User: How can a nanobody grip a small, acidic protein whose helices mix greasy side chains with carboxylates? The target is an acyl carrier protein from Pseudomonadota.

Target: MNITNDSVLNDIQGAILDVVGPEWADEMDITPDTNMTTGIELDSIEISKVIEAMFQRYPHVRFEEWFASMDIQRIMALTLGDIADFVVRESQGVSSA

Starting nanobody: QVKLEESGGGLVQAGGSLRLSCAASGSIRRFFFVGWFRQAPGKEREFVADILSIGGITYYADSVKGRFTIYRDNYKNTVYLQMNSLKPEDTAVYYCNAYDLKRQREYWGQGTQVTVSS

This is the structural model for those sequences.
Amino acid sequence: MNITNDSVLNDIQGAILDVVGPEWADEMDITPDTNMTTGIELDSIEISKVIEAMFQRYPHVRFEEWFASMDIQRIMALTLGDIADFVVRESQGVSSA
Amino acid sequence: QVKLEESGGGLVQAGGSLRLSCAASGSIRRFFFVGWFRQAPGKEREFVADILSIGGITYYADSVKGRFTIYRDNYKNTVYLQMNSLKPEDTAVYYCNAYDLKRQREYWGQGTQVTVSS
């Protein structure tokens, strides 16, 4: 089982670096408490690219349904830890190919 | 300066349809969400619909679910509100609303009047 909170946070960091470039690697401090929308100083296009990369990385996770169950204020309050927790929960019981 | 321009309002009979447009002066994709509020005379402004930049996820007030559809056209730099099965209680000024995440600032259009006659 390779999907853990730490592995998801590492995947998120990798997605951010893919969007902004590798030269920013040392300036990022990705923690479970980092706010998804405001804590990494990305604009709306960049945030969307990062999250959509997560959709592609974890195709078994029902991200769109999850976001649709919230209001805008809840989404703007989400942390990267919340994302990781959801991915881990959705990955439990998923059969390997 | 960001500018939101609504159009498509007008007078329509109950059961009819209208499509509102909200055009942005820059890229509509810069906004974390774009949506619509409405205000009837003597009432508070109320939420109608939003479309989120993430995945194009949409939100609707209960009073309009199943009748209204919000969608985005990135090529035309415009967000639309398709309003079907209109009722007299939908009569209001409809405002486009957008949030710029990077600037942490909310923007409003000047509004477009929708009047639904019985």

Model: It has to cover nonpolar surface while leaving buried polar groups with partners. Every structure and binding effect here comes from computer prediction rather than measurement. Numbering runs sequentially along each chain, not by an antibody scheme. Swaps are always in the nanobody, and each mutant is compared with the template, the best design so far.

User: Arg29 in CDR1 rests on target Ile45, and Tyr99 in CDR3 on target Met76. With Arg29 to Phe and Tyr99 to Leu, which binds more tightly, mutant or template?

Model: The template is predicted to. The mutant has no reliable placement, so its contacts cannot assign blame to either swap.

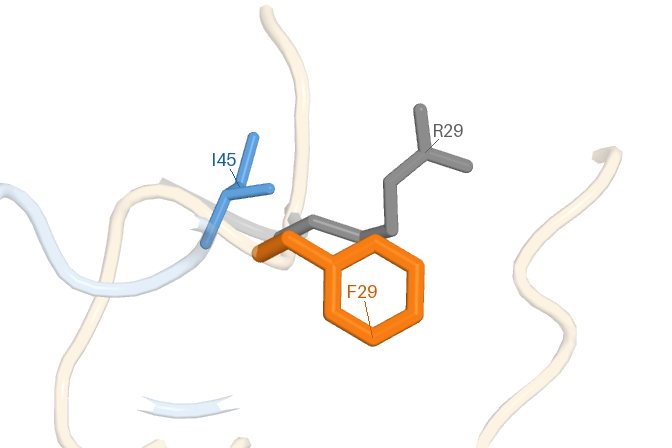
Arg29 to Phe on the earlier pose near target Ile45, with the old side chain gray, the new one orange and target residues blue. Here and below, any dashes link polar atoms that lie close in one sampled model; the text goes by what most predictions agree on, which may be fewer bonds.

User: Phe33 in CDR1 leans on target Ile72. Is Phe33 to Met a downgrade?

Model: Yes, a predicted downgrade, with an uncertain pose. A flexible chain may support Ile72 less well than a flat ring.

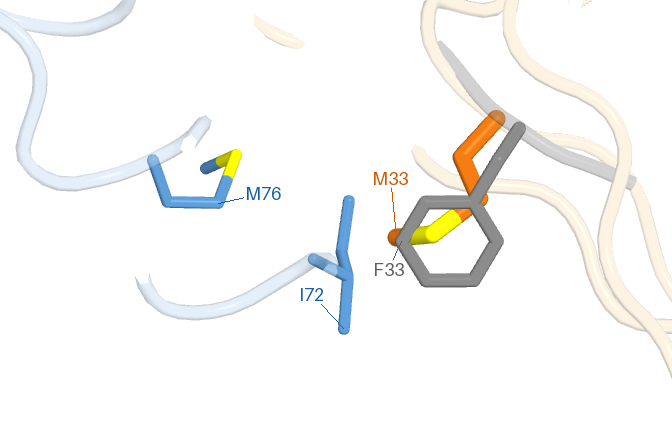
Phe33 to Met, with target Ile72 and Met76.

User: Gly55 in CDR2 only grazes the target's Glu52, Phe55 and Glu64. Which way does affinity move with Gly55 to Arg?

Model: Upward, in the prediction, making this the template. Arginine forms salt bridges with both glutamates and lies against target Phe55. Reaching that unused surface probably outweighs losing Arg29's contact with target Ile45 and Ser53's hydrogen bond to the backbone of target Ser48.

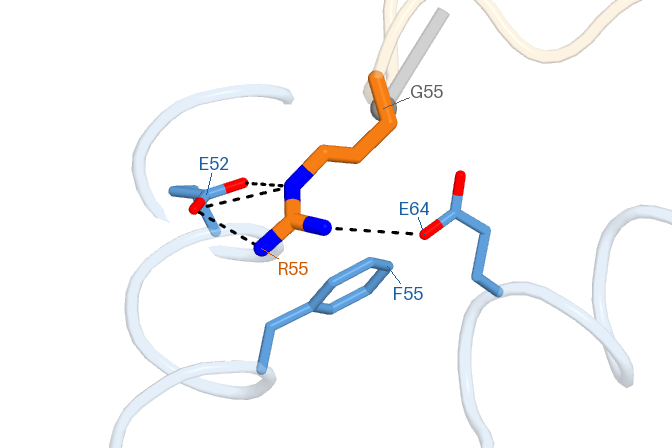
Gly55 to Arg, with target Glu52, Phe55 and Glu64.

User: Phe31 in CDR1 brushes target Ser44. In CDR2, Leu52 skims target Ile72 and Ile75, while Ile57 covers target Glu64, Phe67 and Ala68. Do Phe31 to Tyr, Leu52 to Tyr and Ile57 to Lys help or hurt?

Model: Together they hurt predicted binding badly, leaving no trustworthy pose. Charge beside Phe67 or crowding at position 52 could be responsible, but neither is isolated.

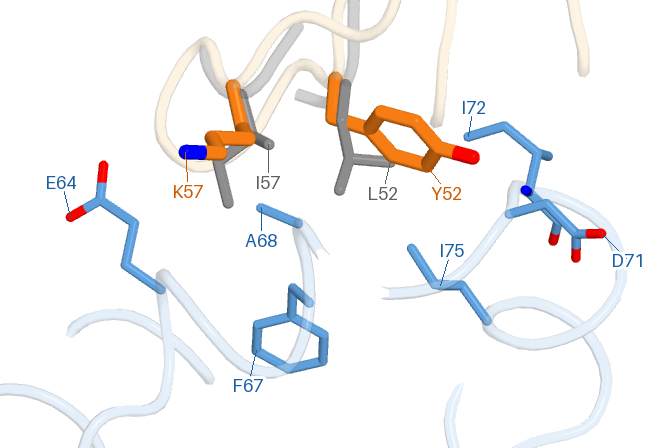
Ile57 to Lys and Leu52 to Tyr on the earlier pose, near target Glu64, Phe67, Ala68, Ile72 and Ile75.

User: Would Leu52 to Trp, beside those same isoleucines, with Tyr99 to His, at target Met76, disrupt binding?

Model: Yes, severe disruption is predicted, and the placement is unresolved. Tryptophan may be too bulky, or histidine a poorer partner for methionine.

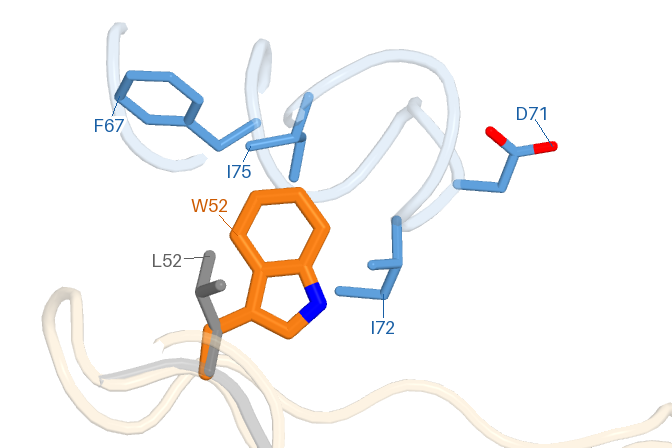
Leu52 to Trp on the earlier pose, near target Phe67, Asp71, Ile72 and Ile75.

User: Phe31 still brushes target Ser44, and Ile54 in CDR2 meets target Ile51. How does a mutant with Phe31 to Trp and Ile54 to Thr bind?

Model: Far more weakly, by prediction, with no dependable pose. Threonine could spoil a greasy contact, though the larger ring may also matter.

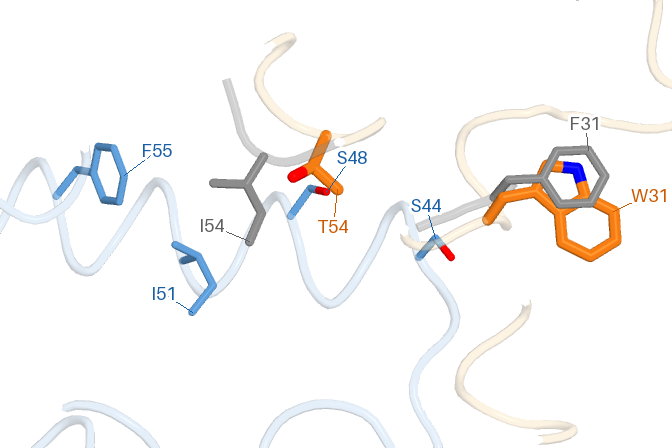
Ile54 to Thr and Phe31 to Trp on the earlier pose, near target Ser44, Ser48, Ile51 and Phe55.

User: Arg55 bridges target Glu52 and Glu64 and touches target Phe55. Which binds more tightly, the Arg55 to Leu mutant or the template?

Model: The prediction favors the template. Leucine touches only Glu64. Although Ser53 regains its hydrogen bond and Ile54 reaches target Ile47, this shorter, neutral side chain apparently engages too little of the site.

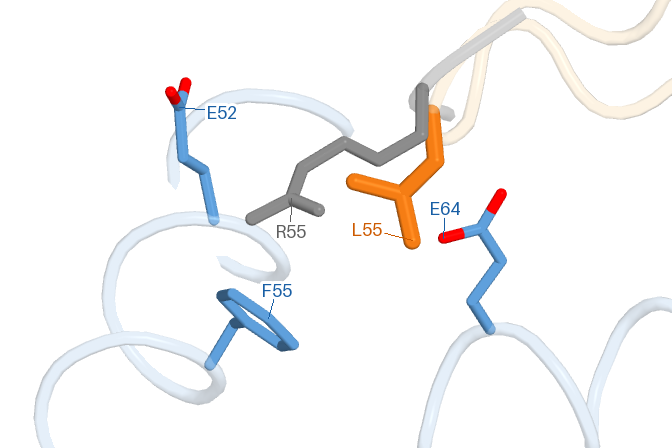
Arg55 to Leu, with target Glu52, Phe55 and Glu64.

User: Arg30 in CDR1 makes a backbone hydrogen bond with target Ser44, which Phe31 grazes. Is Arg30 to Lys with Phe31 to Leu a downgrade?

Model: No, a predicted upgrade, and the new template. Lys30 keeps the bond and joins Arg29 against target Ile45, while Leu31 still only grazes Ser44. The loop may sit better, but the swaps cannot be credited separately.

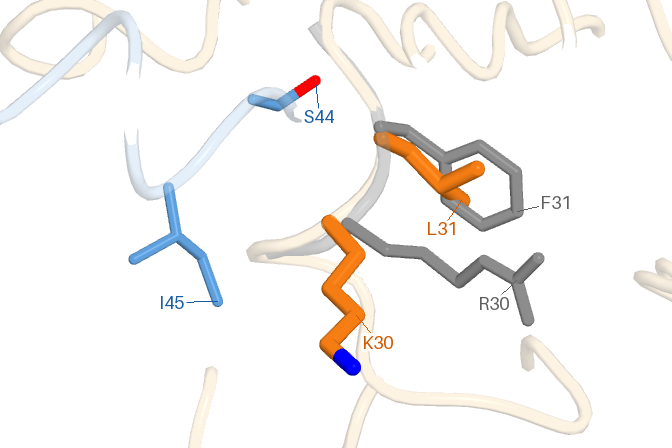
Arg30 to Lys and Phe31 to Leu, with target Ser44 and Ile45.

User: Lys30 now touches target Ser44 and Ile45, and Phe33 target Ile72. Where does affinity go with Lys30 to Arg and Phe33 to Tyr?

Model: Predicted affinity rises, and both swaps carry forward. Arg30 keeps the Ser44 bond but leaves Ile45, and Tyr33 stays on Ile72. Leu52 settles against target Ile75 and Ser53 hydrogen-bonds to target Ser48, while Asp50 leaves Ile72 and Tyr59 shifts from target Phe67 to Ser69. These trades don't clearly explain the gain.

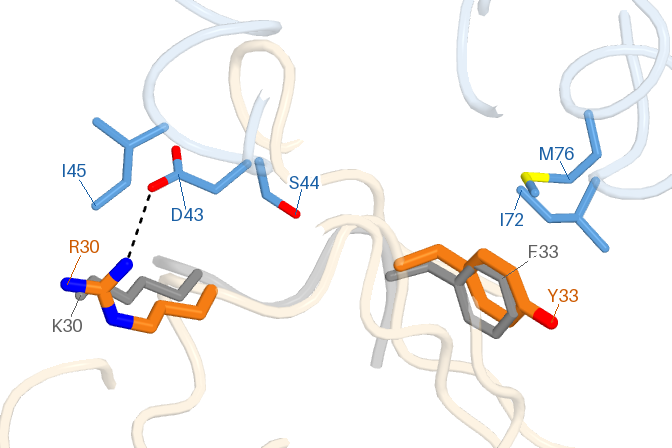
Lys30 to Arg and Phe33 to Tyr, with target Asp43, Ser44, Ile45, Ile72 and Met76.

User: Arg29 now skims target Ser44 and Ile45. Phe32 in CDR1 contacts target Thr37, Ile72, Ile75 and Met76, with a backbone bond to Ser44. Ile57 covers target Glu64, Phe67 and Ala68. Do Arg29 to Ser, Phe32 to Tyr and Ile57 to Met help or hurt?

Model: They hurt greatly in the prediction. Ser29 remains marginal, Tyr32 gains a hydrogen bond to Thr37 but loses both isoleucines, and Met57 keeps only Phe67. Lost nonpolar packing is a plausible shared cause.

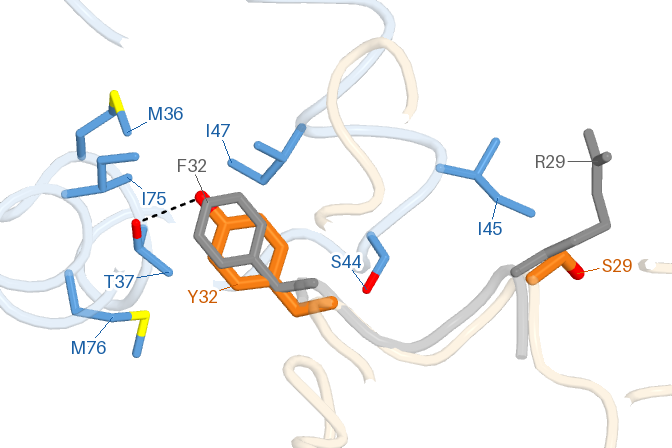
Phe32 to Tyr and Arg29 to Ser, with target Thr37, Ser44, Ile45, Ile75 and Met76.

User: Leu101 in CDR3 sits against target Thr37, Ser44 and Ile47. Would Leu101 to Gln disrupt binding?

Model: Yes, binding is predicted to weaken. Glutamine keeps Thr37 and Ile47 and hydrogen-bonds to the backbone of target Leu42, but loses Ser44. The Leu52 and Ser53 contacts also go. Here the new bond may not repay the cost of burying an amide.

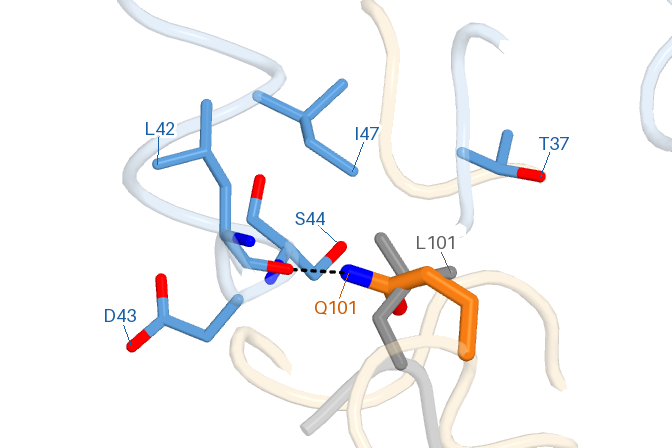
Leu101 to Gln, with target Thr37, Leu42, Asp43, Ser44 and Ile47.

User: Ile57 spans target Glu64, Phe67 and Ala68. How does the Ile57 to Val mutant compare?

Model: It is expected to bind much more weakly. Valine retains only Ala68, and Leu52 and Ser53 again lose their contacts. Being just one carbon shorter seems to put Phe67 out of reach.

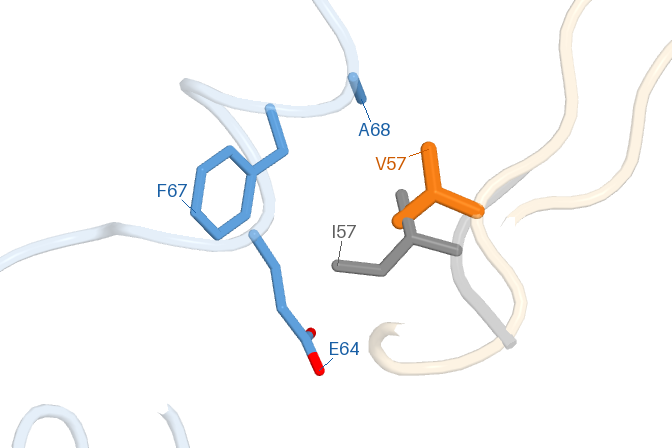
Ile57 to Val, with target Glu64, Phe67 and Ala68.

User: Arg29 lies lightly on target Ser44 and Ile45, and Leu52 against target Ile75. With Arg29 to Tyr and Leu52 to Thr, which binds more tightly, mutant or template?

Model: The template, by a wide predicted margin. The mutant cannot be placed with confidence, so the cause is unclear, although threonine offers Ile75 less nonpolar surface.

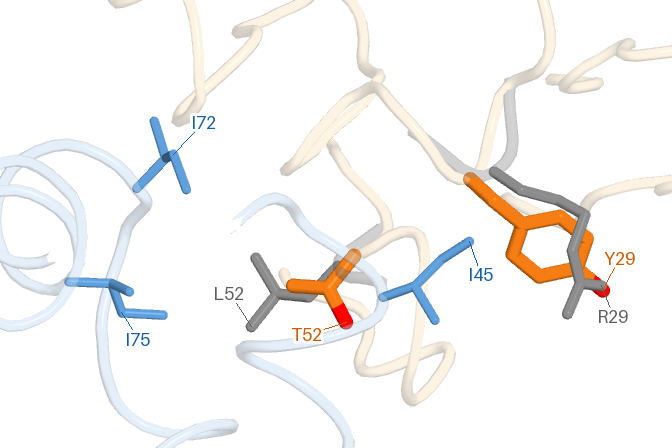
Leu52 to Thr and Arg29 to Tyr on the earlier pose, near target Ile45, Ile72 and Ile75.

User: Arg55 pairs with target Glu52 and Glu64, Gly56 has no steady partner, and Leu101 touches target Thr37, Ser44 and Ile47. Are Arg55 to Tyr, Gly56 to Asp and Leu101 to Gln together a downgrade?

Model: No, they are a computed upgrade and become the template. Tyr55 gives up the salt bridges but nestles among target Ile51, Phe63, Glu64 and Phe67, while Asp56 finds no steady partner. Gln101 hydrogen-bonds to both Ser44 and the target's Leu42 backbone, and Arg30 gains target Asp43 and Ile45. Broad aromatic packing and a better satisfied amide may both contribute.

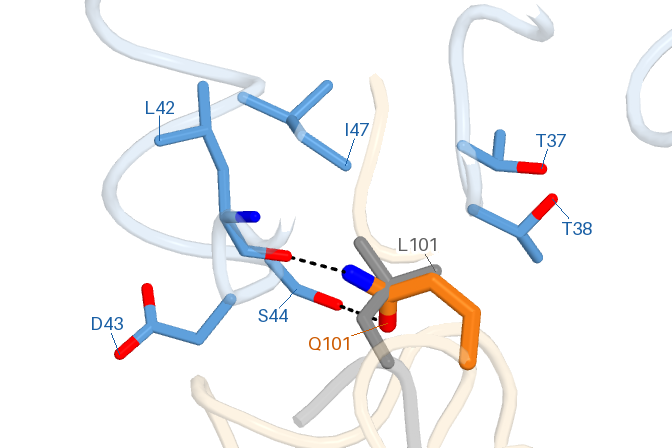
Leu101 to Gln, with target Thr37, Thr38, Leu42, Asp43, Ser44 and Ile47.

User: Tyr59 in CDR2 hydrogen-bonds to the backbone of target Met70 and rests on target Asp71 and Ile72. Which way does Tyr59 to Phe move affinity?

Model: Downward, as modelled. The ring adds packing against target Met70 and Ile75, but the hydrogen bond disappears, and Arg30 leaves target Asp43. The hydroxyl seems worth more than the added packing.

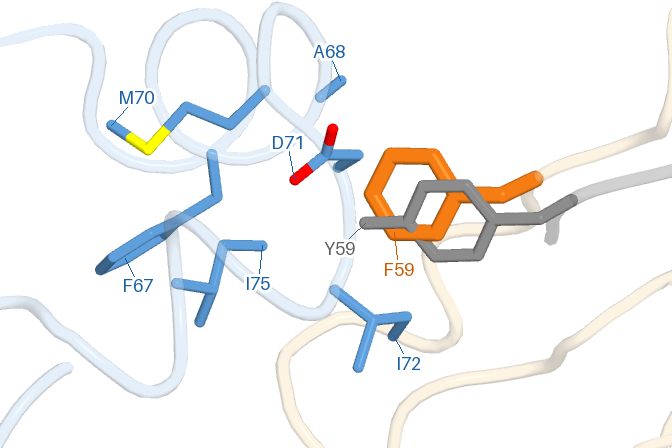
Tyr59 to Phe, with target Met70, Asp71, Ile72 and Ile75.

User: Gln101 bonds to target Leu42 and Ser44 and touches target Thr37 and Ile47. Does Gln101 to Leu help or hurt?

Model: It hurts predicted binding. Leucine keeps only Thr37, and Tyr59 loses its bond to target Met70. Since glutamine fared worse than leucine in the earlier template, its value seems to depend on context, perhaps on reaching Ser44 as well as Leu42.

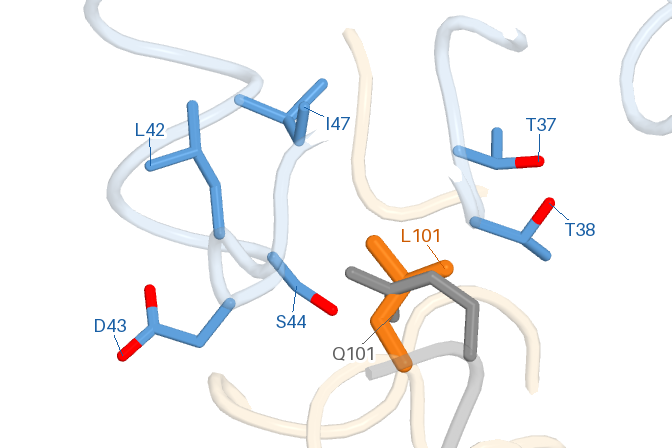
Gln101 to Leu, with target Thr37, Thr38, Leu42, Asp43, Ser44 and Ile47.

User: Which design comes out best overall?

Model: The one carrying Phe31 to Leu, Phe33 to Tyr, Gly55 to Tyr, Gly56 to Asp and Leu101 to Gln. It is predicted to bind far better than the start, with a confidently modelled interface.

Final nanobody: QVKLEESGGGLVQAGGSLRLSCAASGSIRRLFYVGWFRQAPGKEREFVADILSIYDITYYADSVKGRFTIYRDNYKNTVYLQMNSLKPEDTAVYYCNAYDQKRQREYWGQGTQVTVSS

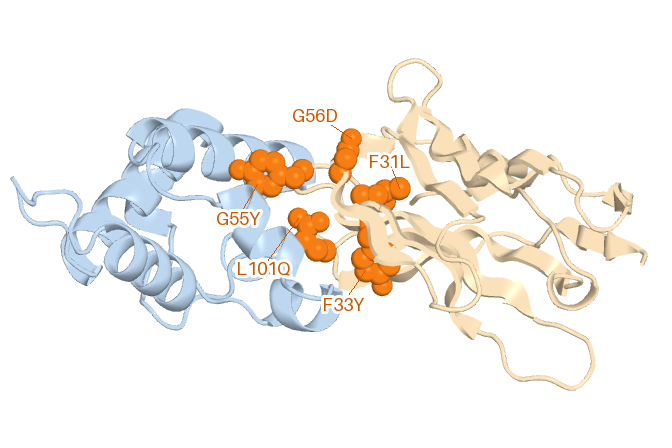
The whole final complex, with the target pale blue, the nanobody pale orange and side chains that differ from the start as orange spheres.

User: What does this target want from a binder?

Model: The predictions favor a fitted nonpolar core: Phe32 against target Ile75 and Met76, an aromatic ring at 33 on target Ile72, and Ile54 and Ile57 around target Phe67. Tyr99 covers target Met76, though the swaps at 32, 54 and 99 never come alone. Position 55 suits a large side chain that reaches the target, either arginine for the glutamates or, alongside Asp56 and Gln101, tyrosine for the hydrophobic patch.

Around that core, they favor polar groups with definite partners: Tyr59's hydroxyl at the target's Met70 backbone, Arg30 in a salt bridge with target Asp43, and Gln101 where it can bond to both target Leu42 and Ser44.

They disfavor shortening Ile57, methionine at 33, leucine at 55 and removing Tyr59's hydroxyl. Every mutant that replaces Arg29 or Leu52 also fares worse, always in combination, so those positions call for caution.